Interviewer: Which surface of the target does this binder cover?

Designer: A face of RsfS, the bacterial ribosomal silencing factor, made up of beta strands, a helix and the surrounding loops. Every structure and binding effect here is computed, not measured.

Interviewer: The target sequence is: MPRRPASLDVVHSAALAAHSKKARDPVALDLRDLKGVADYFFICSASSEVQVKAVAEAIEDKLRSLGARPWHVEGREGRRWVLLDYVDVVVHVFHEKTREYYMLDRLWGDARSVDLGLDDAD

The binder is a nanobody, numbered sequentially rather than by an antibody scheme, and it starts as: QWQLVESGGGLVQAGGSLRLSCTASGFISSISLAGWYRQTAGNEREWVAFIIGRRNLLYADSVKGRFTISRDNAKNTVYLQMNSLKPEDTAVYYCATMSADSDEGPSWGQGTPVTVSS

Predicted complex (target, then binder):
Amino acid sequence: MPRRPASLDVVHSAALAAHSKKARDPVALDLRDLKGVADYFFICSASSEVQVKAVAEAIEDKLRSLGARPWHVEGREGRRWVLLDYVDVVVHVFHEKTREYYMLDRLWGDARSVDLGLDDAD
Amino acid sequence: QWQLVESGGGLVQAGGSLRLSCTASGFISSISLAGWYRQTAGNEREWVAFIIGRRNLLYADSVKGRFTISRDNAKNTVYLQMNSLKPEDTAVYYCATMSADSDEGPSWGQGTPVTVSS
């Protein structure tokens, strides 16, 4: 039977799935030193609502193949901010305008980044 | 659209405590992000504490260990308990909410002023 994957493995798998759909500006934040229940956030952007859907679905499909299902999902129909809660990891897929409009990037500046190993330089 | 009512601000001496409240007119469990920003004169708003998703709590380093955010779904209310207040905490405090299921931008309250005197 599949075991629930480690939270860092969930982050890396989400990042690879998002990359496969050309998601932009991926960031993973290490929250373990903060007063919260999740270990990590994974955050990325897409340039259209269609791409937001595609990225979120790719992440869900990849994590399902590893035996993980989201505990809670928000924003699936709006496609401007999709939140996939895997308990230890929370995935955020934003339309890029929504990410900029809400200025949520300032919240993430207080956490340490996780090296995702996705620097393709191009 | 959510309507937000903030309360609980005021004047307090350093070392004292205040509890801020933010009551939403809708069902708060559908809100994806709720929390507090603060703003001093001439500066941009800075984040203070947030509940993200269902249970993820985040605090700015300047308030960790002194402030506690919570929500009470029965009262449709988000609280900020502020203990060990310092003059540097003097600001207008704003409640903010966001929903991933909404086409609307962030909802802000009018702000509640907090003054911490030495």

Each mutant of the binder is compared with the baseline, the best design so far. Are L to V at position 57 and P to F at position 106 predicted to strengthen or weaken binding?

Designer: Predicted to weaken it. They shrink a CDR2 side chain and put an aromatic ring in CDR3. Neither the start nor the mutant docks convincingly, so contacts offer no explanation.

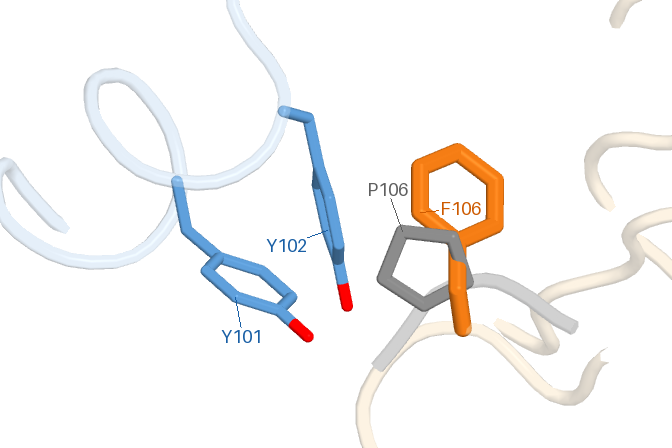
P to F at position 106, with the old side chain gray, the new one orange, and target Y101 and Y102 blue. Only one of the repeated predictions is pictured each time, with dashes for its possible hydrogen bonds; the text follows the consensus of the predictions, so the two can differ.

Interviewer: Take I to H at position 52, D to N at 101, E to I at 104 and P to W at 106. A stronger binder or a weaker one?

Designer: A weaker one, as modelled. CDR2 gets a more polar residue and CDR3 loses negative charge, but without a reliable pose the cause stays open.

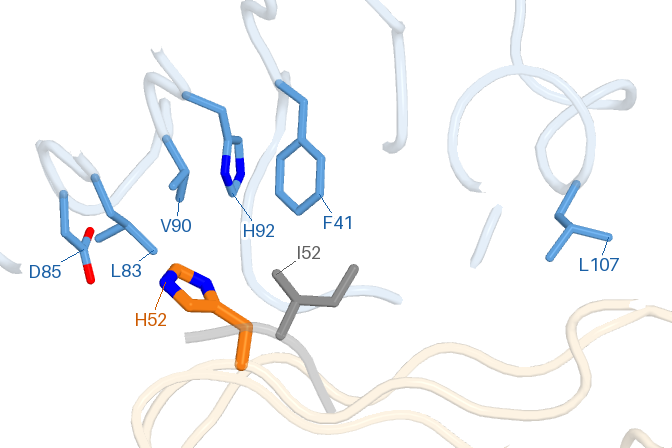
I to H at position 52, with target F41, L83 and H92.

Interviewer: Is D to L at position 101 expected to raise affinity?

Designer: No, predicted affinity is about the same. Trading this CDR3 acid for a hydrophobic side chain leaves the docking uncertain, and the start remains the baseline.

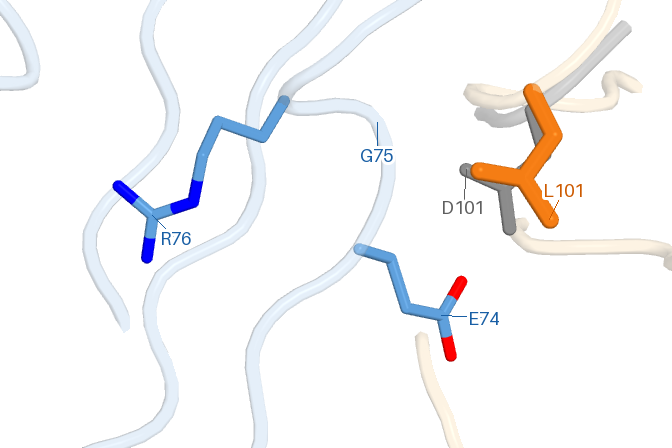
D to L at position 101, with target E74, G75 and R76.

Interviewer: Is predicted binding preserved with N to I at position 56 and Y to S at position 59?

Designer: Preserved and greatly improved in the prediction, so both CDR2 substitutions enter the baseline. A credible pose appears, with binder I56 against target F41 and V90, while binder S59 makes no lasting contact. Isoleucine plausibly suits that nonpolar strand surface better than asparagine, though this pair alone cannot assign the credit.

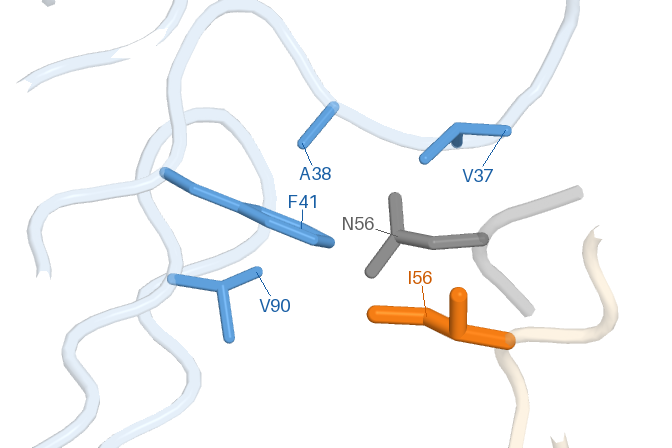
N to I at position 56, with target V37, F41 and V90.

Interviewer: What's the verdict on T to Y at position 97, M to Y at 98, A to T at 100 and P to L at 106?

Designer: Unfavorable: weaker predicted binding. In CDR3, binder T97 hydrogen-bonds through its backbone to target Y102, and binder M98 and P106 rest against that tyrosine. The mutant shifts and loses these contacts, along with the hydrogen bond from binder S32 to target E74. A new salt bridge from binder D103 to target R80 apparently cannot compensate.

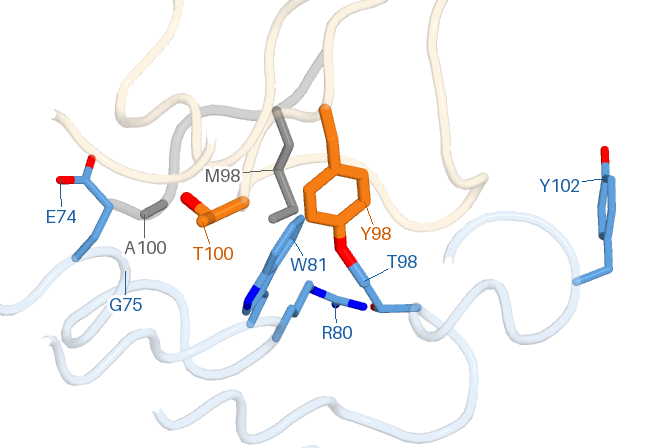
M to Y at position 98 and A to T at position 100, with target G75, W81, T98 and Y102.

Interviewer: Do S to A at position 32, L to I at 58, E to R at 104 and P to T at 106 strengthen or weaken modelled binding?

Designer: They are predicted to weaken it sharply, and the pose becomes unreliable. Alanine lacks the hydroxyl that binder S32 can offer target E74, and reshaping binder L58 may disturb its fit against target V37, F41 and W108. Neither explanation is isolated here.

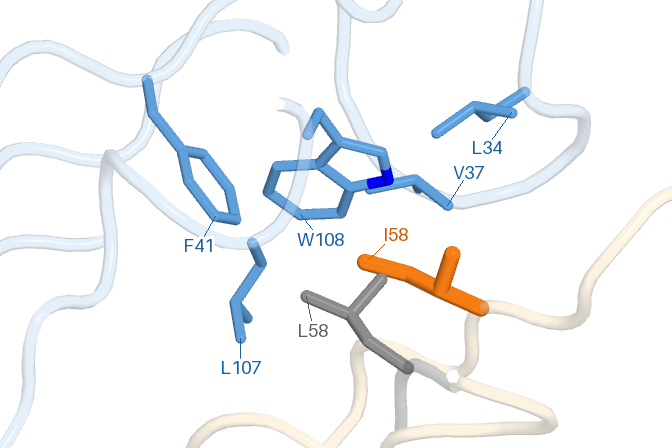
L to I at position 58, with target V37, F41 and W108.

Interviewer: With S to R at position 30, R to L at 54, S to Y at 102 and P to L at 106, is the binder stronger or weaker?

Designer: Stronger, by prediction, and all four carry forward. Binder L54 lies against target W71 and H72, as the arginine does. Binder R30 and Y102 have no stable partners, and L106 only grazes target Y101. Elsewhere, binder W47 gains packing with target W108 and binder I52 with target L104, while some contacts with target Y102 disappear. No single substitution clearly explains the gain.

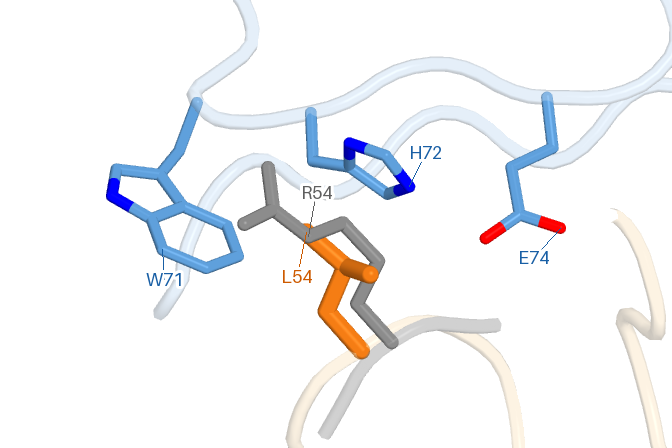
R to L at position 54, with target W71, H72 and E74.

Interviewer: Is there an affinity gain from I to L at position 31, G to S at 53, D to A at 103 and G to L at 105?

Designer: No, computed affinity falls. Binder S53 adds a hydrogen bond to target D85, but the pose moves, and binder W47 loses its bond to the target L107 backbone and its packing with target W108. A local gain may cost more elsewhere.

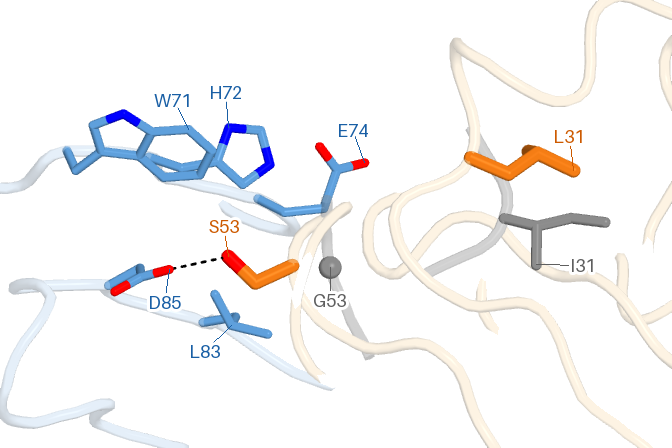
G to S at position 53 and I to L at position 31, with target E74, L83 and D85.

Interviewer: Does binding hold up with M to G at position 98?

Designer: Yes, predicted binding is essentially preserved, and the baseline keeps methionine. That side chain sits against target W81 and T98, whereas glycine only brushes target Y102. Its packing seems dispensable here, perhaps offset by binder A100 meeting target E74.

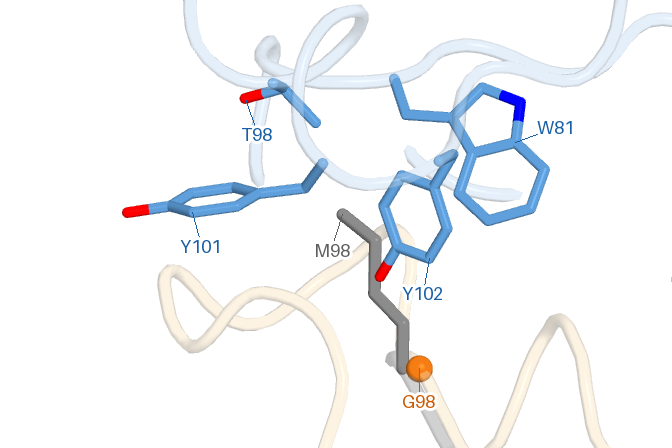
M to G at position 98, with target W81, T98 and Y102.

Interviewer: What's the verdict on I to Q at position 31, S to R at 32, M to Y at 98 and A to M at 100?

Designer: Very unfavorable: much weaker predicted binding. Salt bridges form from binder R32 to target E74 and from binder D103 to target R80. Meanwhile binder F50 leaves target L107, and binder D101 loses contacts with target G75 and E77. Larger side chains may fit poorly, but the contacts do not readily explain so large a drop.

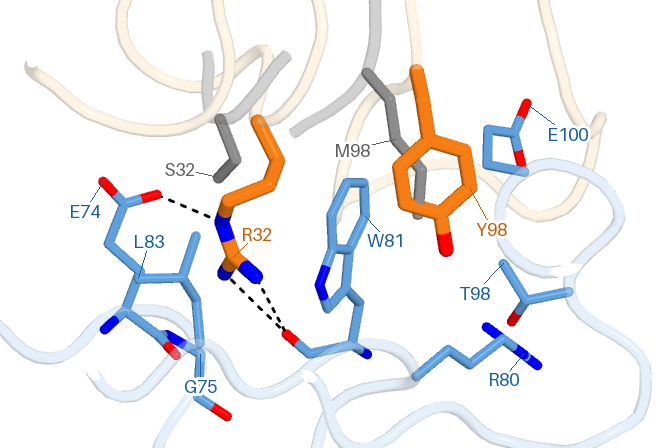
S to R at position 32 and M to Y at position 98, with target E74, W81 and T98.

Interviewer: Are I to M at position 56 and L to Y at position 58 predicted to strengthen or weaken binding?

Designer: Predicted to weaken it greatly. Binder M56 still meets target F41 and V90, but target V37 loses both its packing with binder position 58 and its backbone hydrogen bond with binder R55. This patch may need compact aliphatic side chains, though either substitution could be responsible.

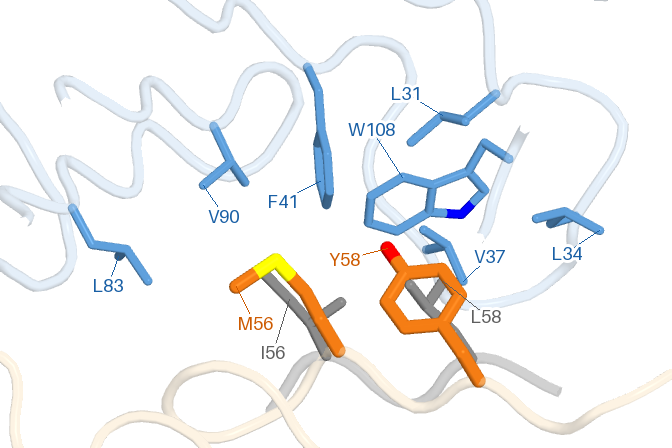
L to Y at position 58 and I to M at position 56, with target V37, F41, V90 and W108.

Interviewer: Do S to I at position 32 and R to F at position 55 make a stronger binder or a weaker one?

Designer: A far weaker one in the prediction, with no dependable pose. In the baseline, CDR2 residue R55 forms a salt bridge with target D85, hydrogen-bonds to the backbones of target V37 and V87, and leans on target W71. Phenylalanine cannot supply those polar bonds, nor can isoleucine replace the bond from binder S32 to target E74.

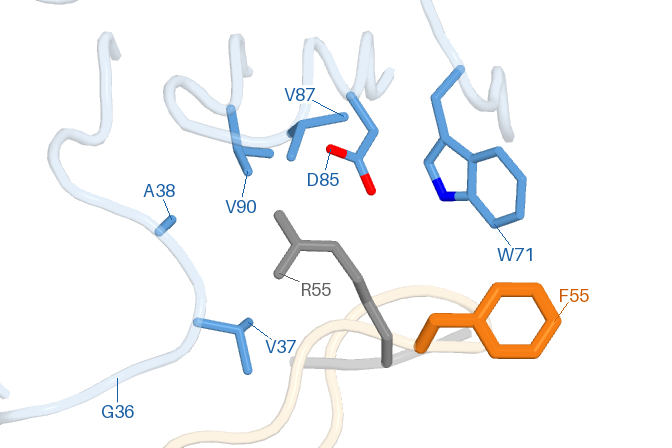
R to F at position 55, with target V37, W71, D85 and V87.

Interviewer: Is R to Y at position 55, alone, a gain-of-affinity substitution?

Designer: No, expected affinity drops steeply and the docking becomes uncertain. This isolates the arginine. Tyrosine has a hydroxyl, but presumably cannot replace a positively charged group that donates hydrogen bonds in several directions.

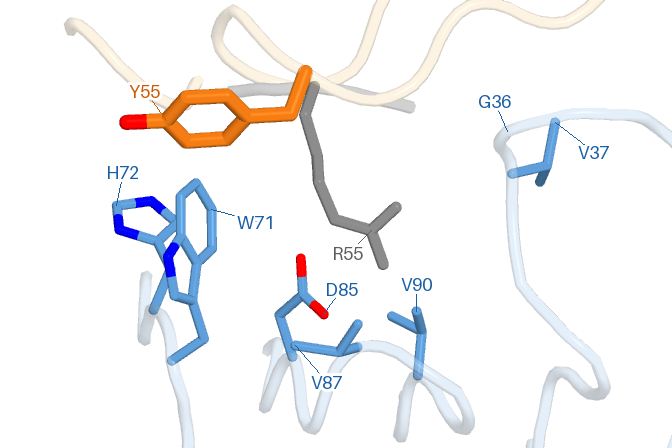
R to Y at position 55, laid onto the baseline pose, with target V37, D85 and V87.

Interviewer: Is binding preserved with R to G at position 55 and L to I at position 58?

Designer: No, it's predicted to be greatly reduced, again without a trustworthy pose. Glycine removes the arginine's network without adding bulk, which suggests that lost chemistry matters beyond any crowding. The change at binder position 58 may contribute too.

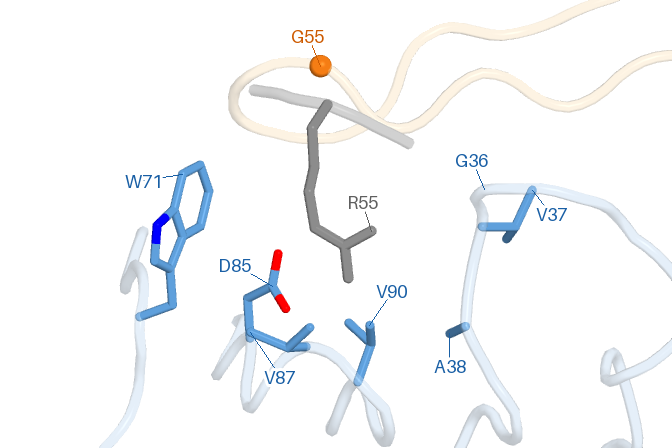
R to G at position 55, laid onto the baseline pose, with target V37, W71 and D85.

Interviewer: What's the verdict on S to Y at position 59?

Designer: Favorable: stronger predicted binding, so the original tyrosine rejoins the baseline. Neither residue holds a contact with the target, so the effect looks indirect. Binder R30 gains a salt bridge to target E74, binder L33 meets target F94, and binder Y37 bonds to the target Y102 backbone, while some contacts with target L107 and W108 go. This also points to binder I56 as the source of the earlier pair's gain.

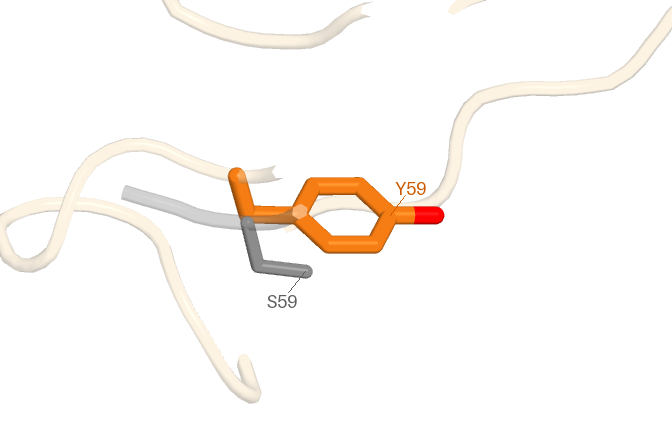
S to Y at position 59, with no target residue near enough to draw.

Interviewer: Do R to H at position 30, A to S at 100, D to S at 101 and E to W at 104 strengthen or weaken binding?

Designer: They are predicted to weaken it severely. Binder W104 spreads across target R80, H95, K97 and T98, but the pose shifts. Target E74 loses its bonds to binder positions 30 and 32, and binder L33 leaves target F94 and Y102. The added CDR3 packing seems a poor trade for those CDR1 contacts.

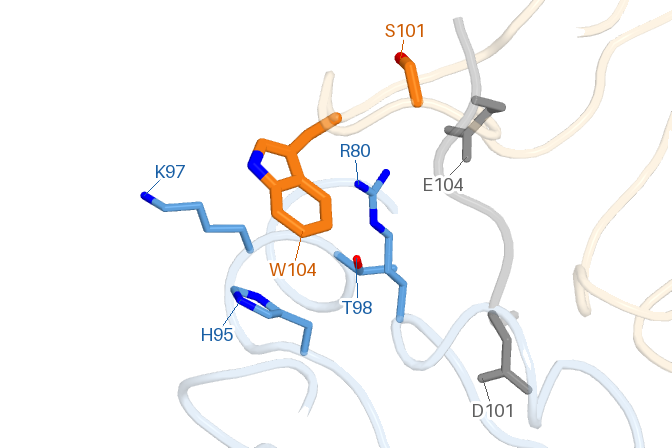
D to S at position 101 and E to W at position 104, with the old binder laid onto the new pose beside target R80, H95, K97 and T98.

Interviewer: Stronger or weaker with I to M at position 52 and R to Y at position 55?

Designer: Far weaker, as computed, with no convincing placement. Binder I52 nestles among target F41, W81, L83, H92 and L104. Methionine might fit less well, but losing the arginine could explain the result by itself.

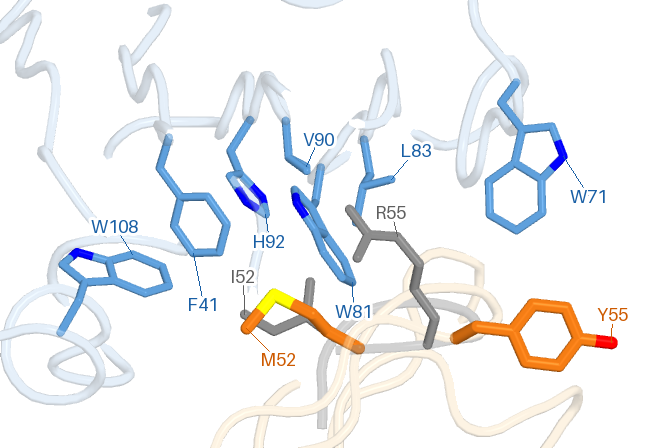
I to M at position 52 and R to Y at position 55, with target F41, W71, W81 and L83.

Interviewer: Does R to S at position 30 raise affinity?

Designer: No, it greatly reduces predicted affinity. The salt bridge to target E74 vanishes, and serine finds no lasting partner. Binder framework residues Y37 and W47 also lose contacts around target M103. The arginine appears to help seat this baseline, even though it has no stable contact when first introduced.

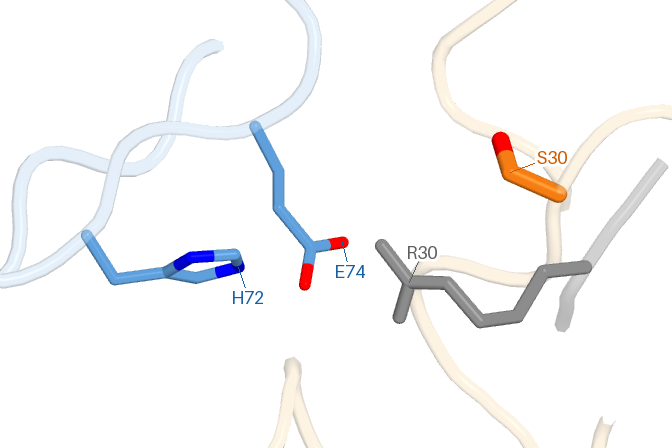
R to S at position 30, with target H72 and E74.

Interviewer: Which design comes out best overall?

Designer: The one with S to R at position 30, R to L at 54, N to I at 56, S to Y at 102 and P to L at 106. It is predicted to bind far better than the start, with a confidently modelled interface: QWQLVESGGGLVQAGGSLRLSCTASGFISRISLAGWYRQTAGNEREWVAFIIGLRILLYADSVKGRFTISRDNAKNTVYLQMNSLKPEDTAVYYCATMSADYDEGLSWGQGTPVTVSS

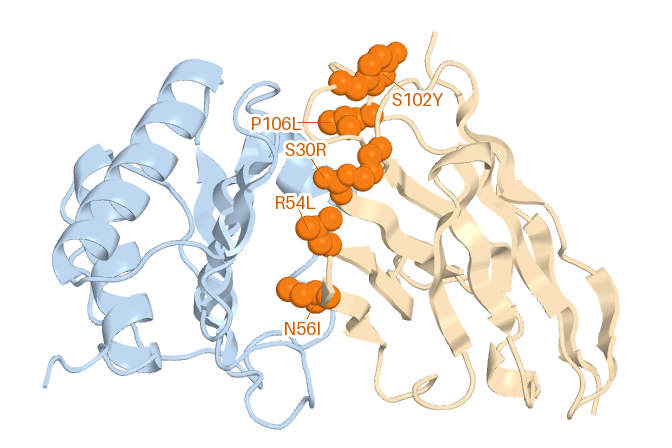
The whole final complex, with the target pale blue, the binder pale orange and side chains that differ from the start as orange spheres.

Interviewer: So what does this target want from a binder?

Designer: The predictions favor a hydrophobic center with polar anchors. Aliphatic binder residues I52, I56 and L58 cover the patch around target F41. Binder R55 pairs with target D85 and nearby backbone, while binder R30 and the small, polar S32 engage target E74. Aromatic binder residues Y37, W47 and F50 meet the target stretch from Y102 to W108, although no mutant tests them directly. Tyrosine is favored over serine at binder position 59, whereas position 98 tolerates losing its side chain.

Above all, the predictions argue against replacing either anchoring arginine. Less certainly, since the evidence comes from combined substitutions, they disfavor replacing binder S32, reshaping binder I56 and L58, or adding CDR3 bulk that wins new contacts while displacing established ones.